# Shaping a nanobody against a YybH family protein

The target is a YybH family protein from Rhodobacterales, possibly a single domain of it: MSAANFIKDYEAALGTQDWNEVGPLIGEDARIVFSDGSLFEGKLAIQAAYERNFASIEGESYRMENIRWLAESSDTAAYMFDYYWAGYISGKDASGSGRGTAVLVRAKGKWVLIGEQLGPMNK

The starting binder is a nanobody: QVQLQESGGGLVQPGGSLRLSCAASGLILSYYAMGWFRQAPGKEREFVAMIGMSGVRTDYADSVKGRFTISRDNGKNTVYLQMDSLKPEDTAVYYCAASLVLGGWSGDENLFDSWGQGTQVTVSS

Structure prediction before any mutation:
Amino acid sequence: MSAANFIKDYEAALGTQDWNEVGPLIGEDARIVFSDGSLFEGKLAIQAAYERNFASIEGESYRMENIRWLAESSDTAAYMFDYYWAGYISGKDASGSGRGTAVLVRAKGKWVLIGEQLGPMNK
Amino acid sequence: QVQLQESGGGLVQPGGSLRLSCAASGLILSYYAMGWFRQAPGKEREFVAMIGMSGVRTDYADSVKGRFTISRDNGKNTVYLQMDSLKPEDTAVYYCAASLVLGGWSGDENLFDSWGQGTQVTVSS
């Protein structure tokens, strides 16, 4: 499967708000920086971070747009993207957006995320 | 149950300084992105500043950049707003707020699900 197909699968998995869908796409030693600058290292820490957000945001929709490839080979890919989310927090409409950079590797025929850094959309 | 309590408000002359504090009970602030908002009489509540869970990232409303500094002391479970070069336009009730959502980096008040009761800041000659 291509790295582009991974992005679609990851977006869809995040939209389920279910770690059973997201977890298989995350590398065991992955590192994710959320847009507030917080760093989570390793799949267990990342799981806890995502499950906290899944519990906090009701009915979350999530999309990635404007994919910009930085590198792509048979086993490594890096790209930038814009992201948008919307949902409900304590019964009120909430939404946000930002820009991210992600790194994928392919091992044993499977693409996984090994790095992601999110930040603000503007400035 | 999360309880946020602001302190440090008061009356100050233009050009003066105040330091607001936000302390919590029932919540470990190091797990939260934290923000300050303010509401002047007859106005909508507006974003002032925010600081990420780790303290690495901060953001400010344009109207306060260079004058206000948000900080956190996780050892004291407290968030601060240092307000310098105060202007009459800064007169408002200031609220501390917390967000459980990781990565929800915006000045949208709906991102924040825990709020303090507010502390009055009055800037007048």

The site includes the target's S35–D36 loop, nearby F34 and F40, helix residues R52 and N53, and strand residues W85, I89 and K92. The binder meets it mainly through CDR3, with help from CDR2 and CDR1. Numbering is sequential along each chain rather than an antibody scheme, and every substitution is in the binder. All structures and binding outcomes here come from computation, not experiment.

## 1. L100N and G104Y

In CDR3, L100 hydrogen-bonds through its backbone to target R52, while G104 grazes target S35 and W85. What happens with asparagine and tyrosine in their places?

Result: Predicted binding is stronger, and this candidate becomes the running best. Y104 nestles against target I57, E60, Y62, Y83 and W85 and hydrogen-bonds to E60. N100 adds hydrogen bonds to target R52 and S56. The ring plausibly fills space that glycine leaves empty, though either substitution could contribute.

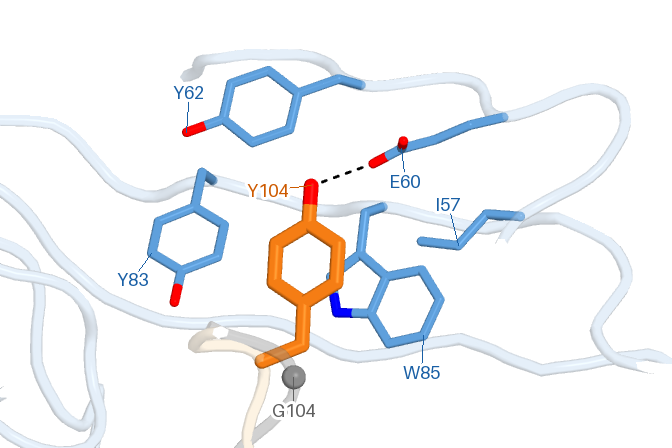
G104Y beside target I57, E60, Y62, Y83 and W85, with the old side chain gray, the new one orange and target residues blue. Here and below, any dashes link polar atoms that lie close in one sampled model; some don't hold up in repeat predictions, and the text doesn't count them.

## 2. V101Y

V101 in CDR3 rests against target I57 and I89. How does a larger, aromatic side chain fare here?

Result: Predicted binding is much weaker, so valine stays. The candidate has no reliable pose from which to read contacts. Tyrosine may simply be too bulky.

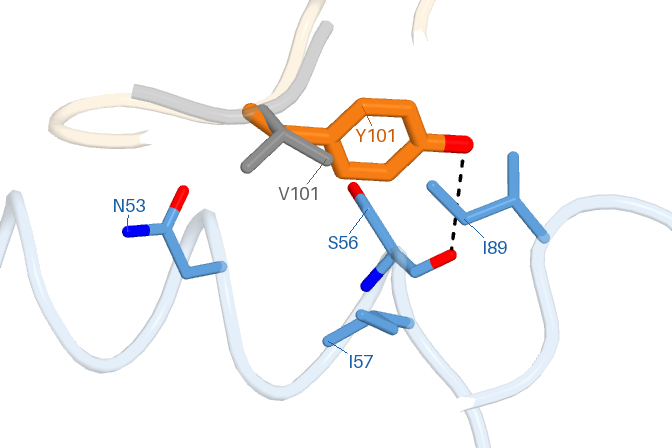
V101Y with target N53, S56, I57 and I89.

## 3. G103R

G103 in CDR3 forms a backbone-to-backbone hydrogen bond with target S35. What does a long, positively charged side chain do?

Result: Predicted binding strengthens, and R103 joins the running best. It keeps that bond, lies against target F34, Y50, N53, Y62 and L118, hydrogen-bonds to Y50 and Y62, and forms a salt bridge with E116. Arginine appears to suit a pocket with hydrophobic walls for its stem and polar partners for its tip.

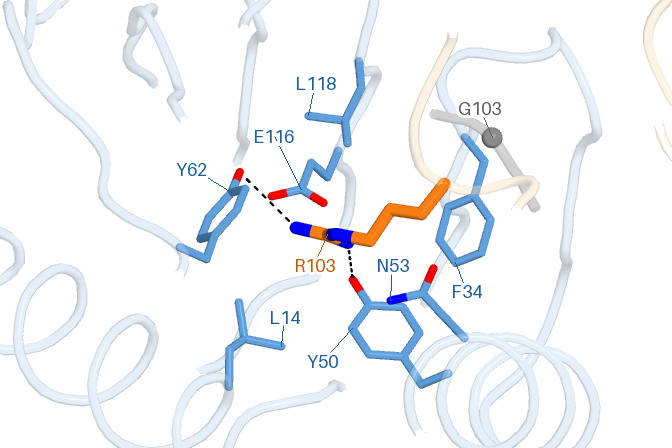
G103R amid target L14, F34, Y50, N53, Y62, E116 and L118.

## 4. N100L and D113P

In CDR3, N100 now only brushes target R52 and S56, and D113 skims target I89 and S90. What follows from restoring leucine and introducing proline?

Result: The pair gives stronger predicted binding, and both substitutions carry forward. P113 sits against target I89, while L100 hardly reaches target S56. Proline offers a nonpolar surface and may stiffen the loop, but its effect is not isolated.

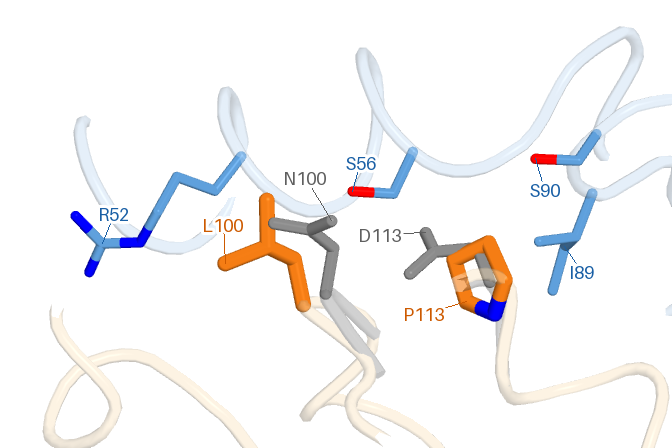
N100L and D113P near target R52, S56, I89 and S90.

## 5. Y104I and W105F

Y104 occupies the target's pocket around E60 and W85, and its CDR3 neighbour W105 covers target S35, D36 and P120. Can smaller hydrophobic residues do these jobs?

Result: Predicted binding is weaker, and the running best stands. I104 retains target W85 and meets G96 but loses I57, E60, Y62 and Y83. F105 no longer reaches target P120. Reduced coverage at either position could be responsible.

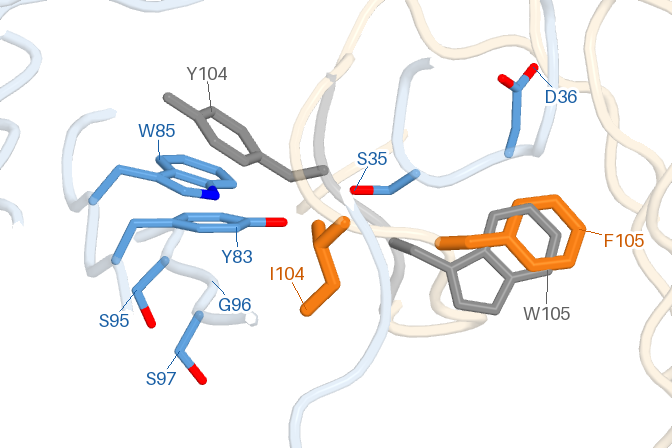
Y104I and W105F with target S35, D36, Y83, W85, S95, G96 and S97.

## 6. G52T and W105H

G52 in CDR2 lies at the edge of target D36, which W105 also contacts. How do threonine and histidine compare?

Result: This candidate is set aside, with far weaker predicted binding. T52 hydrogen-bonds to the backbone of target D36, but binder M53 loses its own bond to that residue. H105 gives up tryptophan's packing and just grazes target G96. Crowding at 52 and lost surface at 105 are both plausible causes.

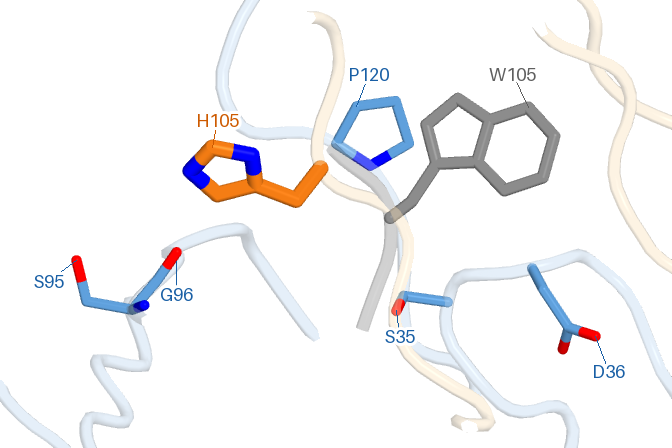
W105H with target S35, D36, S95, G96 and P120.

## 7. M53F and W105H

M53 in CDR2 leans on target F40 and hydrogen-bonds through its backbone to target D36. What if it becomes phenylalanine while histidine again replaces W105?

Result: Predicted binding is again much weaker, and neither substitution is kept. F53 contacts target D36 and R52 instead of F40, H105 makes little contact, and binder L102 loses its backbone bonds to target S35 and D36. Histidine is a shared suspect, though never tested alone.

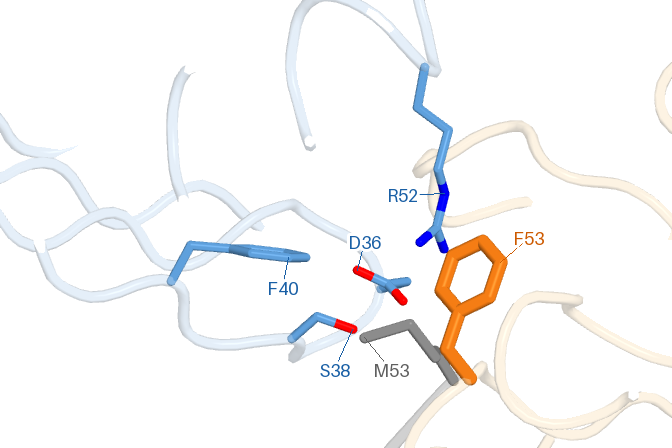
M53F near target D36, S38, F40 and R52.

## 8. G52A and S54L

In CDR2, G52 lightly touches target D36, and S54 skirts target D36, G37 and S38. What does added hydrophobic bulk bring?

Result: Predicted binding becomes far weaker, leaving the running best unchanged. A52 presses on target D36, L54 finds no lasting partner, and binder M53 loses its backbone bond to D36. This stretch may need small residues to sit close to the target.

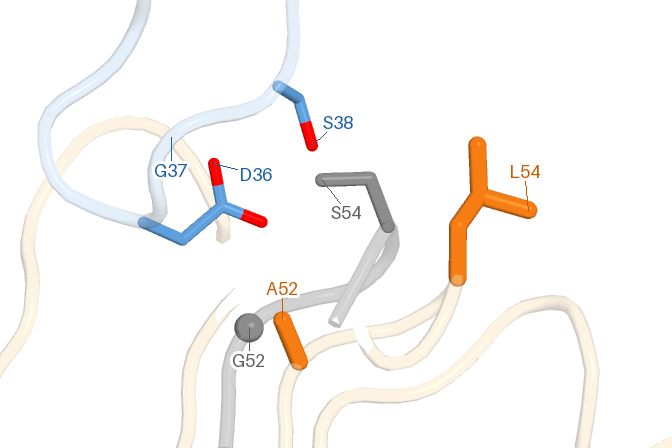
S54L and G52A beside target D36, G37 and S38.

## 9. L102I and N110A

In CDR3, L102 rests on target D36 and pairs its backbone with target S35 and D36. N110 lies along target K92 and hydrogen-bonds to the backbone of target D93. How do isoleucine and alanine fare?

Result: Predicted binding is about the same, so the running best remains. I102 keeps the D36 bond, loses the S35 bond and adds packing on target F34 and F40. A110 trades asparagine's contacts for target A94. Gains and losses may roughly cancel.

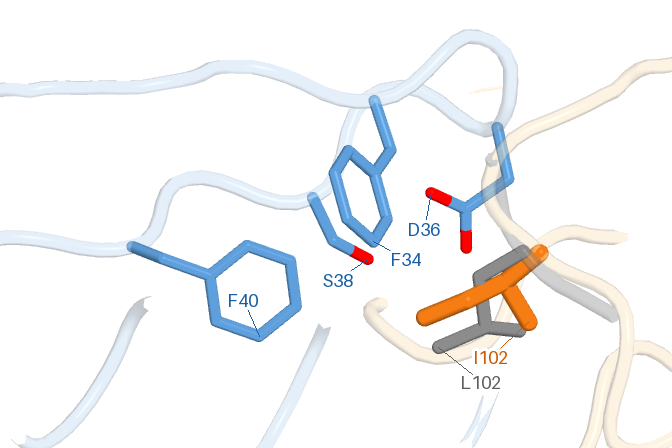
L102I with target F34, D36, S38 and F40.

## 10. L100V and N110D

L100 scarcely contacts target S56, and N110 adjoins the target's positively charged K92. What comes of valine at 100 and a negative charge at 110?

Result: Much weaker predicted binding rules this candidate out. V100 packs against target S56, and D110 forms a salt bridge with K92 but drops the bond to target D93. Binder R103 also loses its hydrogen bonds to target Y50 and Y62, which may outweigh the new charge pair.

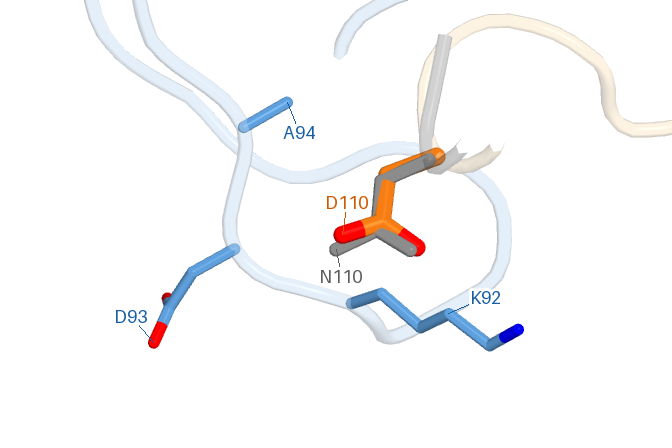
N110D beside target K92, D93 and A94.

## 11. R103F and Y104L

R103 and Y104 both combine packing with polar bonds, to target Y50, Y62 and E116 for the arginine and target E60 for the tyrosine. Can purely hydrophobic side chains stand in?

Result: Predicted binding is far weaker, and both originals stay. F103 still lies against target F34, Y50, N53 and L118 but cannot supply arginine's salt bridge or side-chain hydrogen bonds. L104 packs only on target W85 and G96. Together they suggest that hydrophobic bulk is not enough.

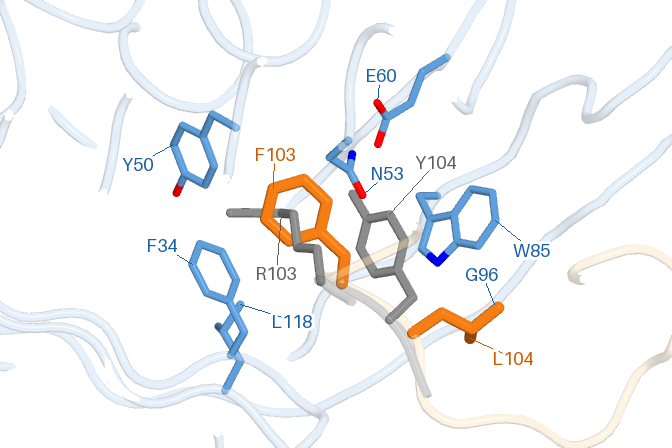
R103F and Y104L among target F34, Y50, N53, E60, W85, G96 and L118.

## 12. L102P

L102 makes backbone bonds with target S35 and D36. What does proline, rigid and lacking an amide hydrogen, do here?

Result: Predicted binding weakens, so leucine is retained. P102 touches target F34 and D36 and keeps the D36 bond but not the S35 bond. The isoleucine candidate also lacks that bond, so its loss is an incomplete explanation. Proline may also shift neighbouring R103, which stops packing on target Y62.

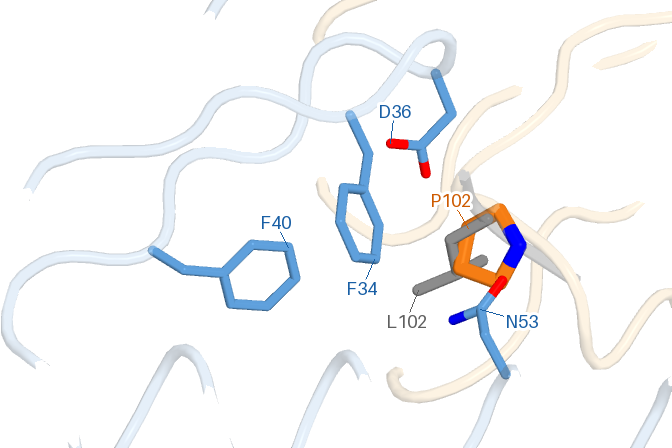
L102P near target F34, D36, F40 and N53.

## 13. M53Y and P113W

M53 contacts target D36 and F40, while P113 sits on target I89. How do large aromatic residues behave at both positions?

Result: The candidate is dropped, its predicted binding much weaker. Y53 spreads over target D36, S38 and F40 without the backbone bond to D36, and W113 loses I89 and merely skims target S90. Binder L102's backbone bonds to target S35 and D36 also disappear, suggesting that the added bulk unseats CDR3.

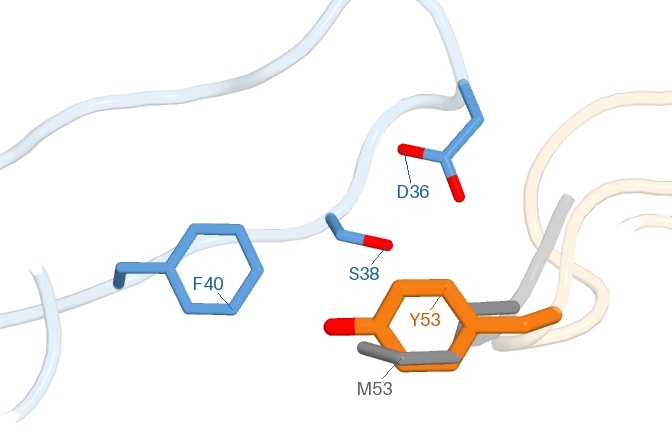
M53Y beside target D36, S38 and F40.

## 14. G52R and P113K

G52 sits near the target's acidic D36, and P113 against its nonpolar I89. What do two positive charges change?

Result: Predicted binding turns far weaker, and neither is adopted. Binder R52 forms no salt bridge with target D36, while K113 leaves I89 and only brushes target S56 and S90. Binder M53 and R57 lose their hydrogen bonds to the target's S35–D36 loop, consistent with CDR2 being displaced.

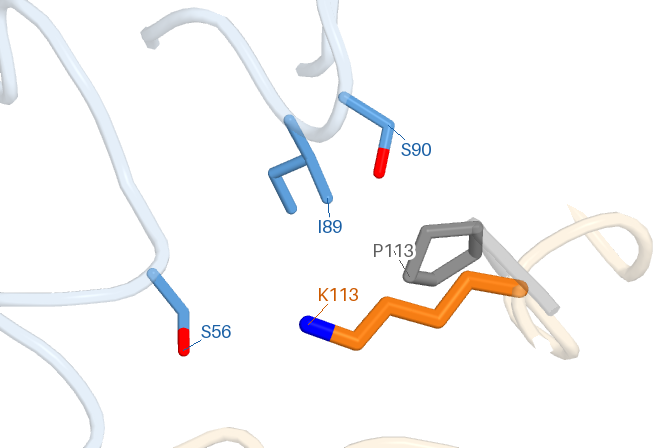
P113K with target S56, I89 and S90.

## 15. L100S

L100 makes only glancing contact with target S56. Does a small polar side chain matter here?

Result: Predicted binding is essentially unchanged, and the running best keeps leucine. S100 hydrogen-bonds to target S56, and Y31 in CDR1 regains a backbone bond to target R52. Such peripheral bonds may gain little over bonds to water.

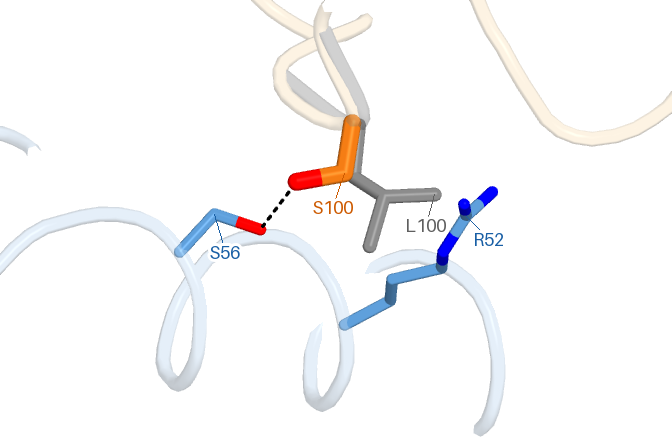
L100S near target R52 and S56.

## 16. S54G and Y104N

S54 borders target D36, G37 and S38, and Y104 hydrogen-bonds to target E60 within its pocket. What happens when both shrink, with 104 remaining polar?

Result: Predicted binding is much weaker, so the running best holds. G54 hardly meets target S38. N104 contacts target S35, W85 and G96 but misses E60 and most of the pocket, as isoleucine and leucine do. Tyrosine's reach probably matters, although each replacement comes with a second substitution.

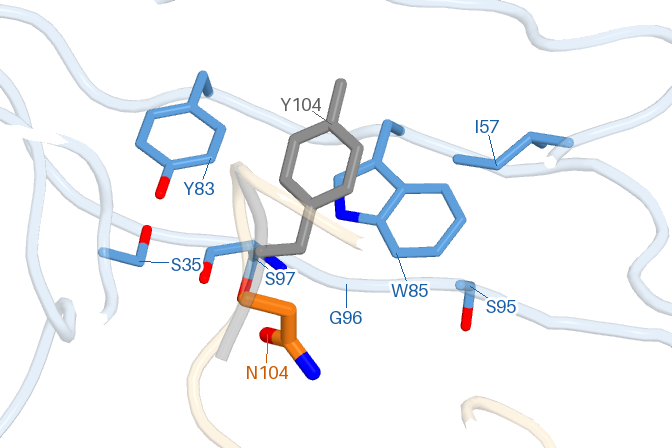
Y104N with target S35, I57, Y83, W85, S95, G96 and S97.

## 17. L102R and N110Y

L102 rests on target D36, and N110 contacts target K92 and D93. How are arginine and tyrosine received?

Result: With far weaker predicted binding, this pair is not kept. R102 retains its backbone bond to target D36 but loses the one to S35 and brings positive charge close to target R52, a likely source of repulsion. Y110 lies on target K92 without bonding to D93.

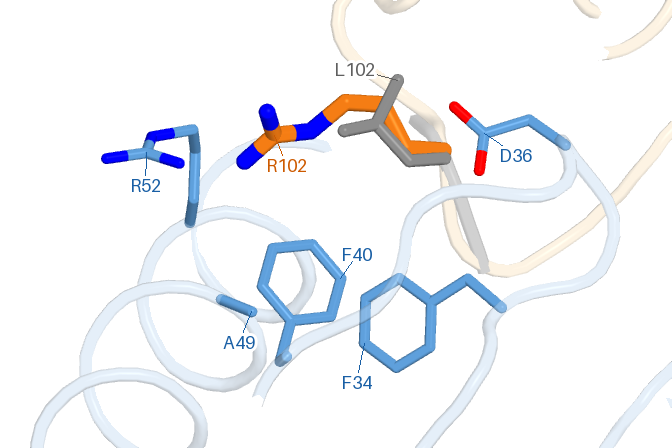
L102R amid target F34, D36, F40, A49 and R52.

## 18. S54I and L102Y

S54 lightly touches target D36, G37 and S38, while L102 pairs with the backbone of target S35 and D36. What does enlarging both do?

Result: Predicted binding is weaker, and the running best is unchanged. I54 meets target S38, and Y102 covers target F34, D36, F40 and R52 but loses both backbone bonds. Binder M53 also lets go of target D36 and F40. The extra packing seems to cost the close fit around this loop.

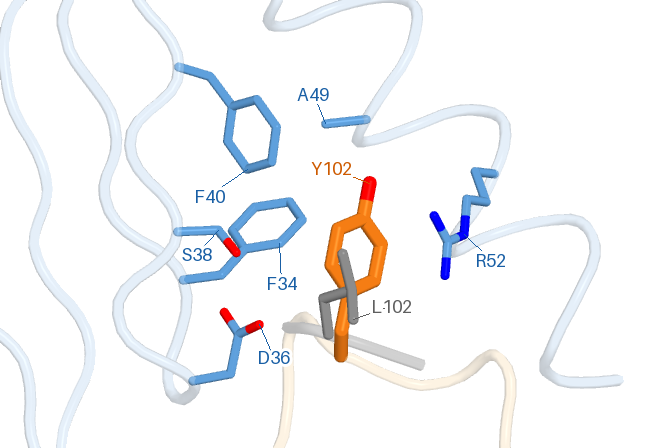
L102Y with target F34, D36, S38, F40, A49 and R52.

## The final design

The overall best is candidate 4, which differs from the start by G103R, G104Y and D113P. Its predicted binding is far stronger than the starting binder's, and its interface is modelled with confidence.

Its sequence is: QVQLQESGGGLVQPGGSLRLSCAASGLILSYYAMGWFRQAPGKEREFVAMIGMSGVRTDYADSVKGRFTISRDNGKNTVYLQMDSLKPEDTAVYYCAASLVLRYWSGDENLFPSWGQGTQVTVSS

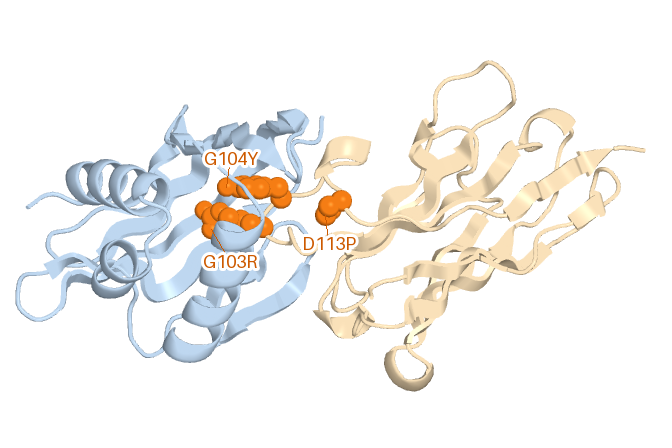
The whole final complex, with the target pale blue, the binder pale orange and side chains that differ from the start as orange spheres.

## What this target wants

The predictions favor a CDR3 that fills neighbouring pockets with side chains offering both packing and polar bonds. Arginine at 103, the one gain shown in isolation, reaches target Y50, Y62 and E116. Tyrosine at 104 spans the pocket lined by target I57, Y62, Y83 and W85 and bonds to E60.

They also favor a close fit around target S35 and D36, supplied by binder M53, R57, W105 and a medium-sized aliphatic residue at 102. Small residues at binder positions 52 and 54 appear to leave room for that fit. Compact, nonpolar V101 and P113 meet target I57 and I89, while binder L111 rests on target W85. Position 100 accepts leucine or serine, and 110 tolerates alanine, at least alongside L102I.

The predictions disfavor tyrosine at 101 and proline at 102. With less certainty, because the substitutions come in pairs, they also disfavor enlarging CDR2 positions 52–54, shrinking 104 or 105, placing large residues at 113, and putting positive charge near target R52. A new contact is a poor trade when it disturbs the central pockets or the backbone pairing.